Q: I have a nanobody and a target, the massive surface protein MspJ from Metamycoplasma arthritidis. One tyrosine catches my eye, the only aromatic residue in the patch the nanobody covers. Here are both chains, numbered sequentially from their first residue.

Target sequence: MTLLRNYKMPLTRAKKHWKKVKKKEQKIIEANNALIKKVNELVAKITKDVNDANRLSTQSEDSLINSTKVALEEDIKQAEKLAKQAEDATLLAEVNKVNDAKNKGEEALKKINEIIVQKQAIELAKLELQKSLSELNKATKNANLADDESTLPTAIASLTSVIANSNTTLAKYEDLKENEVIKPHYDALKNYLAKEAKNALEQAKNRQEVKSKPKPKLIKI

Starting binder sequence: QVQLVETGGGLVQPGGSLRLSCAASGFTFGFHGMGWARQVPGKGLEWVSYIGILNTAKYQDSVKGRFTISRDNAKSTVYLQMNSLKPEDTAVYYCATVEAIIDGRPIFDSWGQGTQVTVSS

The predicted pose of the binder on its target:
């Protein structure tokens, strides 16, 4: 009967194999540490960008609003990328950190988009108030200049119509009347309407009424 | 074409809560004030609440402190959270766009079809 051959990996081969395993493990540790560092750096950047976004308002410059928006959009893209890398590496604490930061960035971005819409709406309201005052001023001046049968009826009708339109515009934007951008324009229209336009209409109507009255005839004895 | 669709109505006991939603389309939602009105049986149509383009909210006195209006411009949706509901809150609730504010009261322009809210034991 022949002896069954027993074999064992030579000691030199076992040491070499063990060194390969240890080298692989060290590479994984180094890659994980680098990924942890990237996550911490991105979380810090998102925190800064969110704080910048929280300082924005409808009075902020468009360029600052846009640059903050772009920064957050890029932050969110990078957060998605790092979250996947951390998940693949089974770095669950880092996945939680970066997803939490991403959620805060998304909330800040929603706030920025709200500010953009609000700023556009404020600008539109301002322009409409300015246009209304310009039209009211023109109609008021024409009514003040009208002094005869050829001009008074048209000027009165025109000013009456523009006064109605101005009141409509004031009612449309009444809930914005205390907004810092709107208030000067809202108040300018309101005050002009209550004073200059009202007086011009009253005086033009009085001139028309006086001219329409018959003159007394002189009577001889 | 402006469309406003209310949801979230139903039957609730006194003291309960409901949240109404209004999905809007066909116009630039963020440029318009939004509001709610209700048709109370036997009393006609009355305003309930409105919210401006800068999120300033106003309420009729009978609902102040109990109802909360809010808006989500990204979803083109306005909400009415109704808490501590009373039988007198029973009505058809309509979502509407705000055309103007006169003497602290909203004038509404475009209207939804309404959702029924019934507060009963």
């Amino acid at each position: 009967m022949t002896l069954l051959r027993n074999y064992k990996m030579p000691l030199t081969r076992a040491k070499k194999h063990w060194k390969k395993v240890k080298k692989k493990e060290q590479k994984i540790i180094e890659a994980n540490n680098a990924l942890i560092k990237k996550v911490n750096e991105l979380v810090a950047k998102i925190t800064k960008d969110v704080n910048d976004a929280n300082r924005l308002s409808t009075q902020s410059e468009d360029s600052l609003i846009n640059s903050t928006k772009v920064a957050l959009e890029e932050d969110i893209k990078q957060a998605e990328k790092l979250a996947k890398q951390a998940e693949d590496a089974t770095l669950l604490a880092e996945v939680n950190k970066v997803n939490d930061a991403k959620n805060k960035g998304e909330e800040a971005l929603k706030k920025i988009n709200e500010i953009i819409v609000q700023k556009q709406a404020i600008e539109l309201a301002k322009l409409e108030l300015q246009k209304s005052l310009s039209e009211l001023n023109k109609a008021t001046k024409n009514a003040n200049l009208a002094d005869d049968e050829s001009t008074l009826p048209t000027a009165i009708a025109s000013l009456t119509s523009v006064i109605a339109n101005s009141n409509t515009t004031l009612a449309k934007y009444e809930d914005l009347k205390e907004n810092e951008v709107i208030k000067p324009h809202y108040d300018a229209l309101k005050n002009y309407l209550a004073k200059e336009a009202k007086n011009a209409l009253e005086q033009a109507k009085n001139r028309q009424e006086v001219k329409s009255k018959p003159k007394p005839k002189l009577i001889k004895i | 074409q402006v469309q406003l669709v209310e949801t979230g109505g139903g039957l609730v006991q006194p003291g309960g809560s409901l949240r109404l939603s209004c999905a809007a389309s066909g116009f630039t939602f963020g440029f318009h004030g939004m509001g709610w009105a209700r048709q109370v049986p036997g009393k006609g149509l009355e305003w309930v609440s409105y919210i401006g383009i800068l999120n300033t909210a106003k309420y009729q006195d009978s609902v102040k402190g109990r109802f909360t209006i809010s808006r989500d411009n990204a979803k083109s949706t306005v909400y009415l959270q109704m808490n501590s509901l009373k039988p007198e809150d029973t009505a058809v609730y309509y979502c509407a766009t705000v055309e103007a504010i006169i003497d602290g009261r909203p004038i509404f322009d475009s209207w939804g079809q309404g959702t029924q809210v019934t507060v009963s034991s």

What does the site around that tyrosine look like?

A: The tyrosine is the target's Y173. It sits in a helical stretch with A171, K172, E174, D175 and L176, so charged and greasy side chains lie close together. A second helical stretch supplies E114, V117, Q118, Q120, A121, I122 and L124. The binder meets them mainly through its three variable loops: F31 in CDR1, I53 and L54 in CDR2, and A100 and I101 in CDR3. The framework residue N73 adds a hydrogen bond to the target's E114. Every effect we discuss rests on how a structure prediction model rates the interface, so structures and outcomes alike are computed, not measured.

Q: Start with CDR1. Does the G30→M mutant enhance binding to the target?

A: No, it is predicted to reduce binding severely. G30 makes only light contact with the target's V117 and A121. With methionine there, the model no longer places the residue reliably. Methionine is greasy enough for those neighbours, so its size is the likelier problem. The starting binder remains the best design so far.

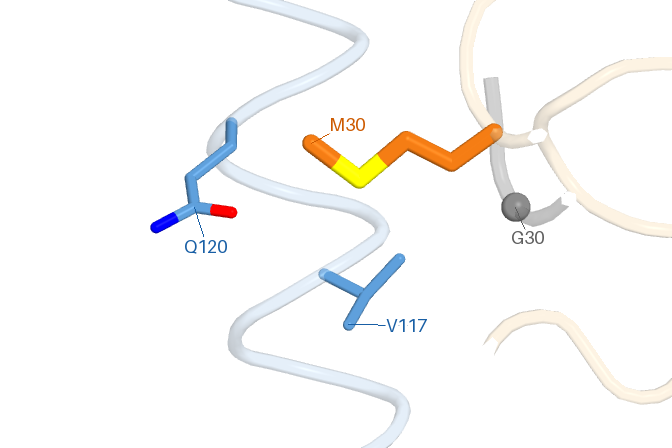
Close-up of G30→M near the target's V117 and Q120, with the old side chain in gray, the new one in orange and the target's residues in blue. Each close-up shows one of several predicted models, with close polar atoms joined by dashes; the text goes by what most predictions agree on, which may be fewer bonds.

Q: If F31→L and G52→A were made together, would the binder lose grip on the target?

A: Yes, its grip is predicted to loosen greatly. F31, in CDR1, lies against the target's Q120, A121 and L124, while G52, in CDR2, just brushes D175. Neither replacement gets a dependable position. Leucine is greasy but lacks the flat aromatic ring, which may matter here, though the pair can't show which mutation does the harm. Neither is kept.

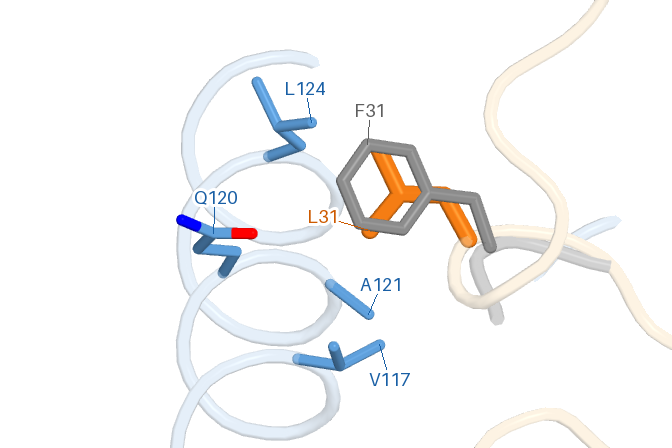
Close-up of F31→L beside the target's V117, Q120, A121 and L124.

Q: I'm worried that I53→R, in CDR2, might wreck binding. Should I be?

A: No, it is predicted to enhance binding clearly. I53 rests on the target's A121 and L176. R53 gives up A121 but keeps L176, adds Y173, and forms a salt bridge with D175. Its side chain also hydrogen-bonds to the backbone of K172, and its own backbone hydrogen-bonds to D175. The likely gain is a positive charge meeting a negative one, on a chain long enough to keep some greasy contact. In CDR3, I101 now also touches D175, and I102 reaches A171. This mutant becomes the best design so far.

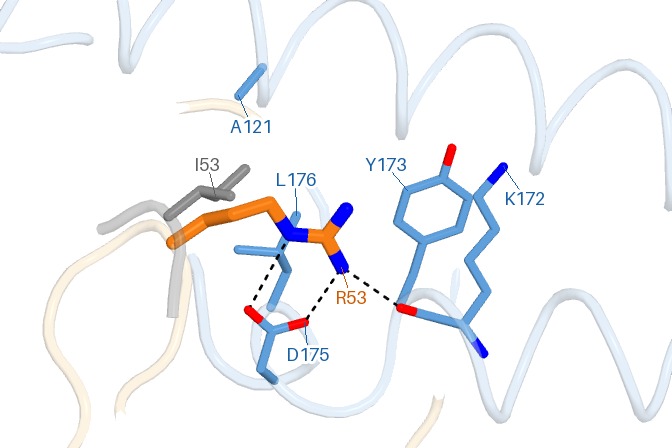
Close-up of I53→R among the target's A121, K172, Y173, D175 and L176.

Q: Does pairing R53→Y with L54→W tend to improve or spoil binding?

A: It tends to spoil it, and the predicted drop is large. R53 holds the salt bridge to D175, and its neighbour L54 nestles against the target's Q118, I122, L176 and N179. Neither new side chain is placed with confidence. Tyrosine carries no positive charge to pair with D175, and tryptophan is much bulkier than leucine; either could be to blame. R53 and L54 both stay.

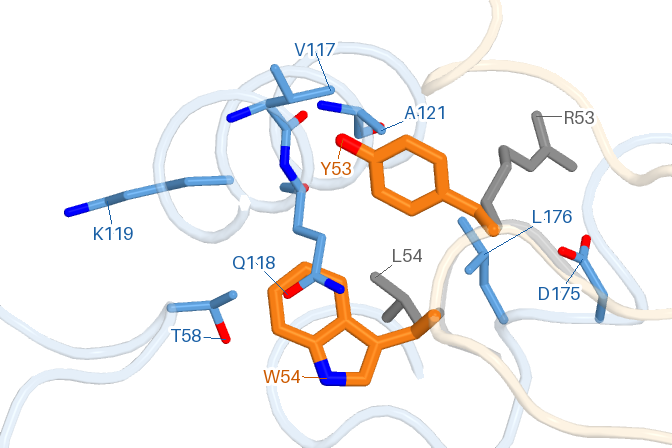
R53→Y and L54→W laid onto the earlier design's pose, near the target's T58, V117, Q118, K119, A121, D175 and L176.

Q: What happens to affinity for the target when G52→R is introduced into CDR2?

A: Affinity is predicted to fall sharply. G52 only grazes the target's D175, and the model finds no trustworthy position for an arginine there. Opposite charges alone evidently don't make this work. A long side chain where there was none probably doesn't fit. This mutation stands alone, so the loss is its own, and G52 remains.

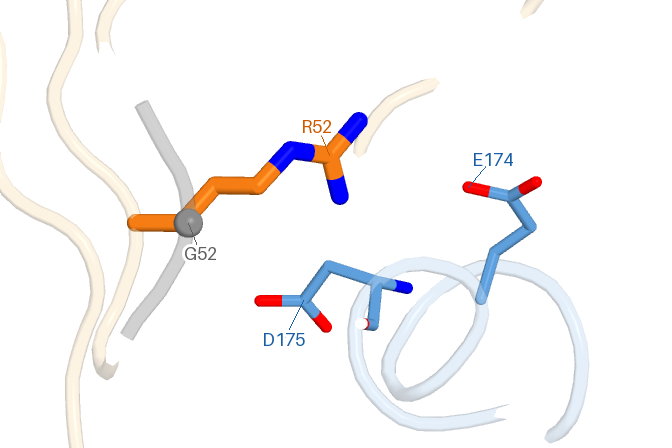
Close-up of G52→R near the target's E174 and D175.

Q: What verdict would you give I101→V, in CDR3?

A: Unfavourable; binding is predicted to go down a long way. I101 shares a backbone-to-backbone hydrogen bond with the target's A171 and lies against E174 and D175. V101 keeps the hydrogen bond but loses both side-chain contacts, plausibly because valine is shorter. Nearby, R53 picks up A121 but loses its backbone hydrogen bond to D175. The best design so far keeps I101.

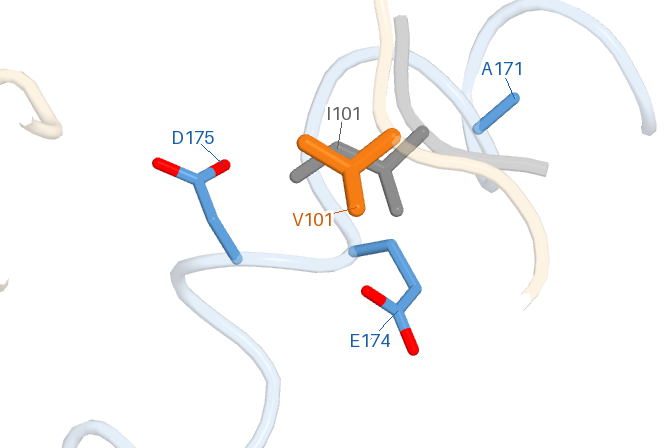
Close-up of I101→V near the target's A171, E174 and D175.

Q: Does combining G30→P with G52→Y enhance binding?

A: No, it is predicted to reduce binding badly. Both glycines touch the target only lightly, G30 at V117 and A121, G52 at D175. Neither replacement settles into a reliable position. Both add bulk where there was no side chain, and proline also stiffens the chain, but the pair can't apportion the damage. Neither is carried forward.

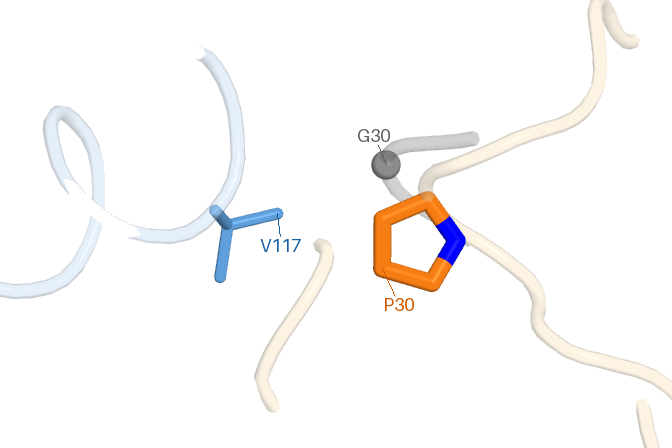
Close-up of G30→P near the target's V117.

Q: If G52→F and I101→T were made together, would the binder lose its grip?

A: Yes, its grip is expected to loosen greatly, even though new contacts appear. F52 rests on the target's D175, and T101 gains a hydrogen bond to E174 while keeping the backbone one to A171. Against that, T101 loses the packing of isoleucine on E174 and D175. R53 loses its backbone hydrogen bond to D175 and its contact with L176, and L54 loses N179. The gains apparently don't cover the losses, and the two mutations can't be separated. The best design so far is unchanged.

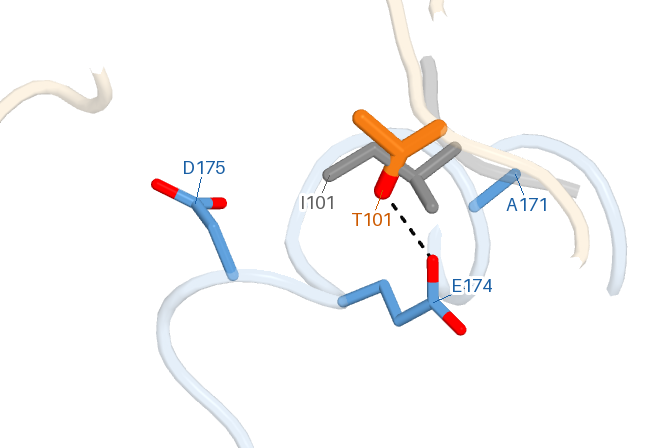
Close-up of I101→T near the target's A171, E174 and D175.

Q: I'm worried that N55→R with A100→D might wreck binding. Should I be?

A: Yes, binding is predicted to worsen severely. N55, in CDR2, lightly touches the target's E114 and Q118, while A100, in CDR3, sits snugly on A171. Neither new residue has a dependable position. Aspartate puts a charge where a small greasy residue met another, which may be costly, but arginine could equally be at fault. Both are dropped.

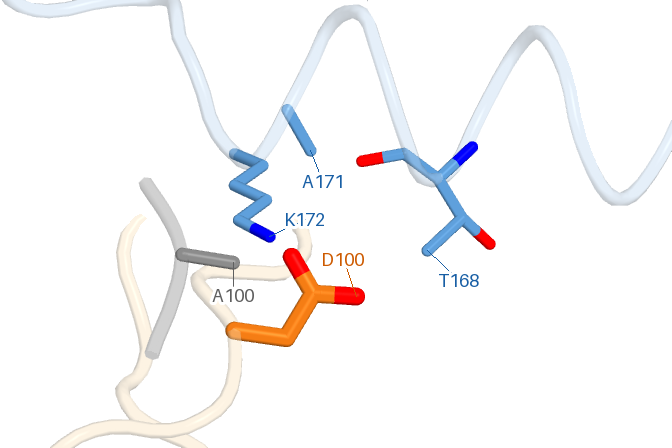
Close-up of A100→D near the target's T168, A171 and K172.

Q: Does F31→Q together with L54→F tend to improve or spoil binding?

A: It tends to spoil it, by a wide predicted margin. In the best design so far, F31 covers the target's V117, Q120 and A121, and L54 covers Q118, I122, L176 and N179. Neither replacement is placed convincingly. Glutamine swaps a greasy ring for a polar chain, and phenylalanine is larger than leucine. Either change could hurt, and the pair doesn't say which. F31 and L54 stay.

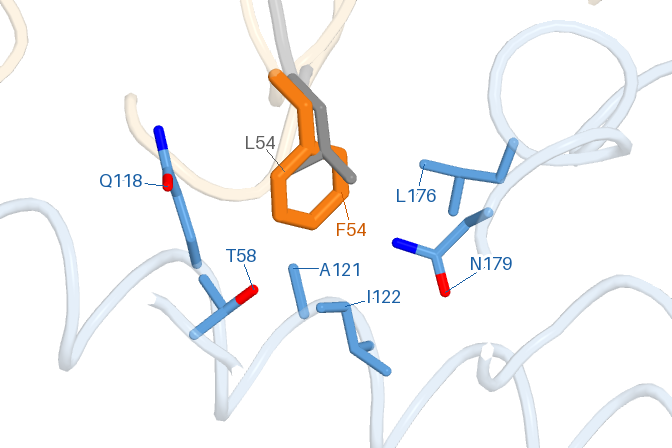
Close-up of L54→F near the target's T58, Q118, A121, I122, L176 and N179.

Q: What happens to affinity when F31→Y is made on its own?

A: Affinity is predicted to fall, plainly but less drastically than with the previous pair. Y31 keeps its ring against the target's Q120 and A121, reaches L124, and gains a hydrogen bond to Q120. It loses V117, and I102 in CDR3 loses A171. The added polar hydroxyl may suit this largely greasy spot poorly, despite its hydrogen bond. F31 is retained.

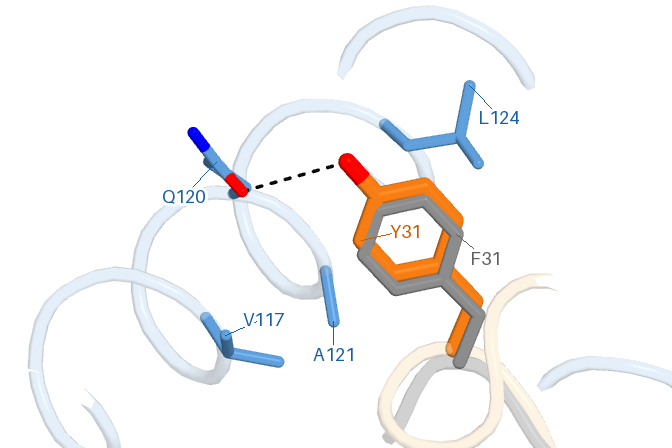
Close-up of F31→Y near the target's V117, Q120, A121 and L124.

Q: What verdict would you give G52→S with I101→L?

A: Unfavourable; binding is predicted to go down, again plainly. S52 now rests on the target's D175, and L101 keeps every contact I101 had. The binder's Y50 even gains a hydrogen bond to D175. But R53 loses its backbone hydrogen bond to D175, and I102 loses A171. Those losses may outweigh the gains, though neither mutation can be singled out. Both are left out.

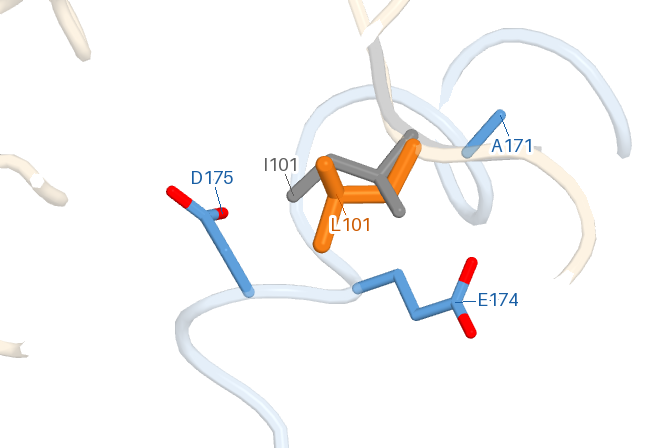
Close-up of I101→L near the target's A171, E174 and D175.

Q: Does A100→G with I107→T, both in CDR3, enhance binding?

A: Yes, it is predicted to enhance binding clearly. Yet G100 touches the target's A171 and K172 only lightly, where A100 packed closely on A171, and residue 107 has no steady contact with the target before or after. The contacts don't explain the gain, and the credit can't be divided. Both mutations are carried into the new best design so far.

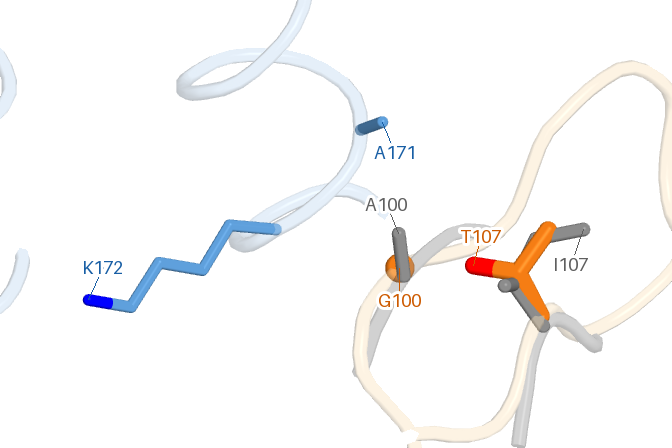
Close-up of A100→G and I107→T near the target's A171 and K172.

Q: If G33→A, in CDR1, and D109→T, in CDR3, were added, would the binder lose grip?

A: No, its grip is predicted to tighten clearly. G33 has no steady contact with the target, and A33 adds just a light touch on D175. Residue 109 has none with either side chain. That is too little to account for the improvement, and the pair leaves open which mutation helps. Both are kept, giving a new best design so far.

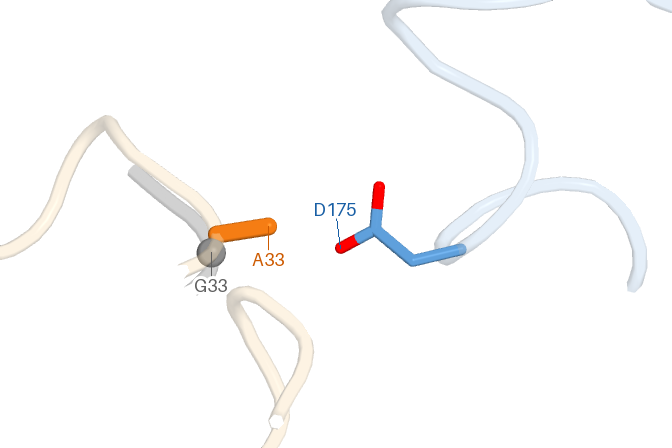
Close-up of G33→A near the target's D175.

Q: I'm worried that N55→Q with I102→K might wreck binding. Should I be?

A: No, the pair is predicted to leave binding about the same. Q55 brushes the target's E114 and Q118 just as N55 does. K102 touches A171 more lightly than I102, with no visible penalty overall. With no gain, neither is adopted.

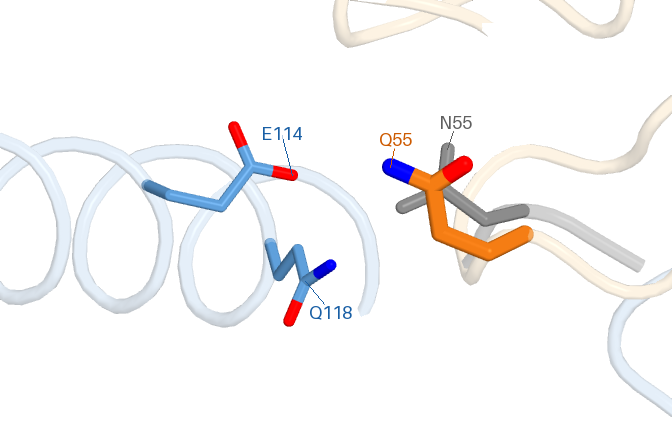
Close-up of N55→Q near the target's E114 and Q118.

Q: Which design stands as the overall best, then?

A: The one carrying I53→R, A100→G, I107→T, G33→A and D109→T, predicted to bind far better than the starting binder.

Final binder sequence: QVQLVETGGGLVQPGGSLRLSCAASGFTFGFHAMGWARQVPGKGLEWVSYIGRLNTAKYQDSVKGRFTISRDNAKSTVYLQMNSLKPEDTAVYYCATVEGIIDGRPTFTSWGQGTQVTVSS

Its modelled interface is confident. R53 keeps its salt bridge to the target's D175, F31 and L54 cover the greasy surface, I101 and I102 meet A171, and N73 still bonds to E114.

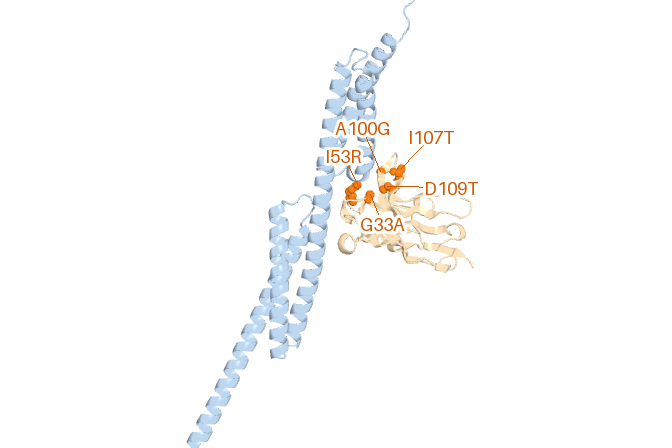
The whole final complex, with the target in pale blue, the binder in pale orange and the side chains that differ from the start as orange spheres.

Q: So what does this target want from a binder?

A: The predictions favor a long, positively charged side chain at 53, where arginine can reach D175 and still lie against Y173 and L176. They favor phenylalanine at 31: tyrosine alone is worse, while leucine and glutamine fail only in pairs, so the case against those two is weaker. Leucine looks best at 54, though its larger aromatic replacements were also tried only in pairs. At 101, isoleucine is favored. Valine alone costs a lot, and threonine and leucine come out worse in company with changes at 52.

Glycine is the safest choice at 30 and 52. Methionine at 30 and arginine at 52 are each harmful alone, and every other replacement there sits in a losing pair. At 100, small seems better than charged, but that too rests on pairs. Positions 55 and 102 look more forgiving, at least for glutamine and lysine together. N73's bond to E114 is worth preserving, though no mutation tests it.

Above all, avoid bulk at the close-fitting glycines, and don't judge a mutation by its new contacts alone: several mutants gain a contact and are still predicted to bind worse.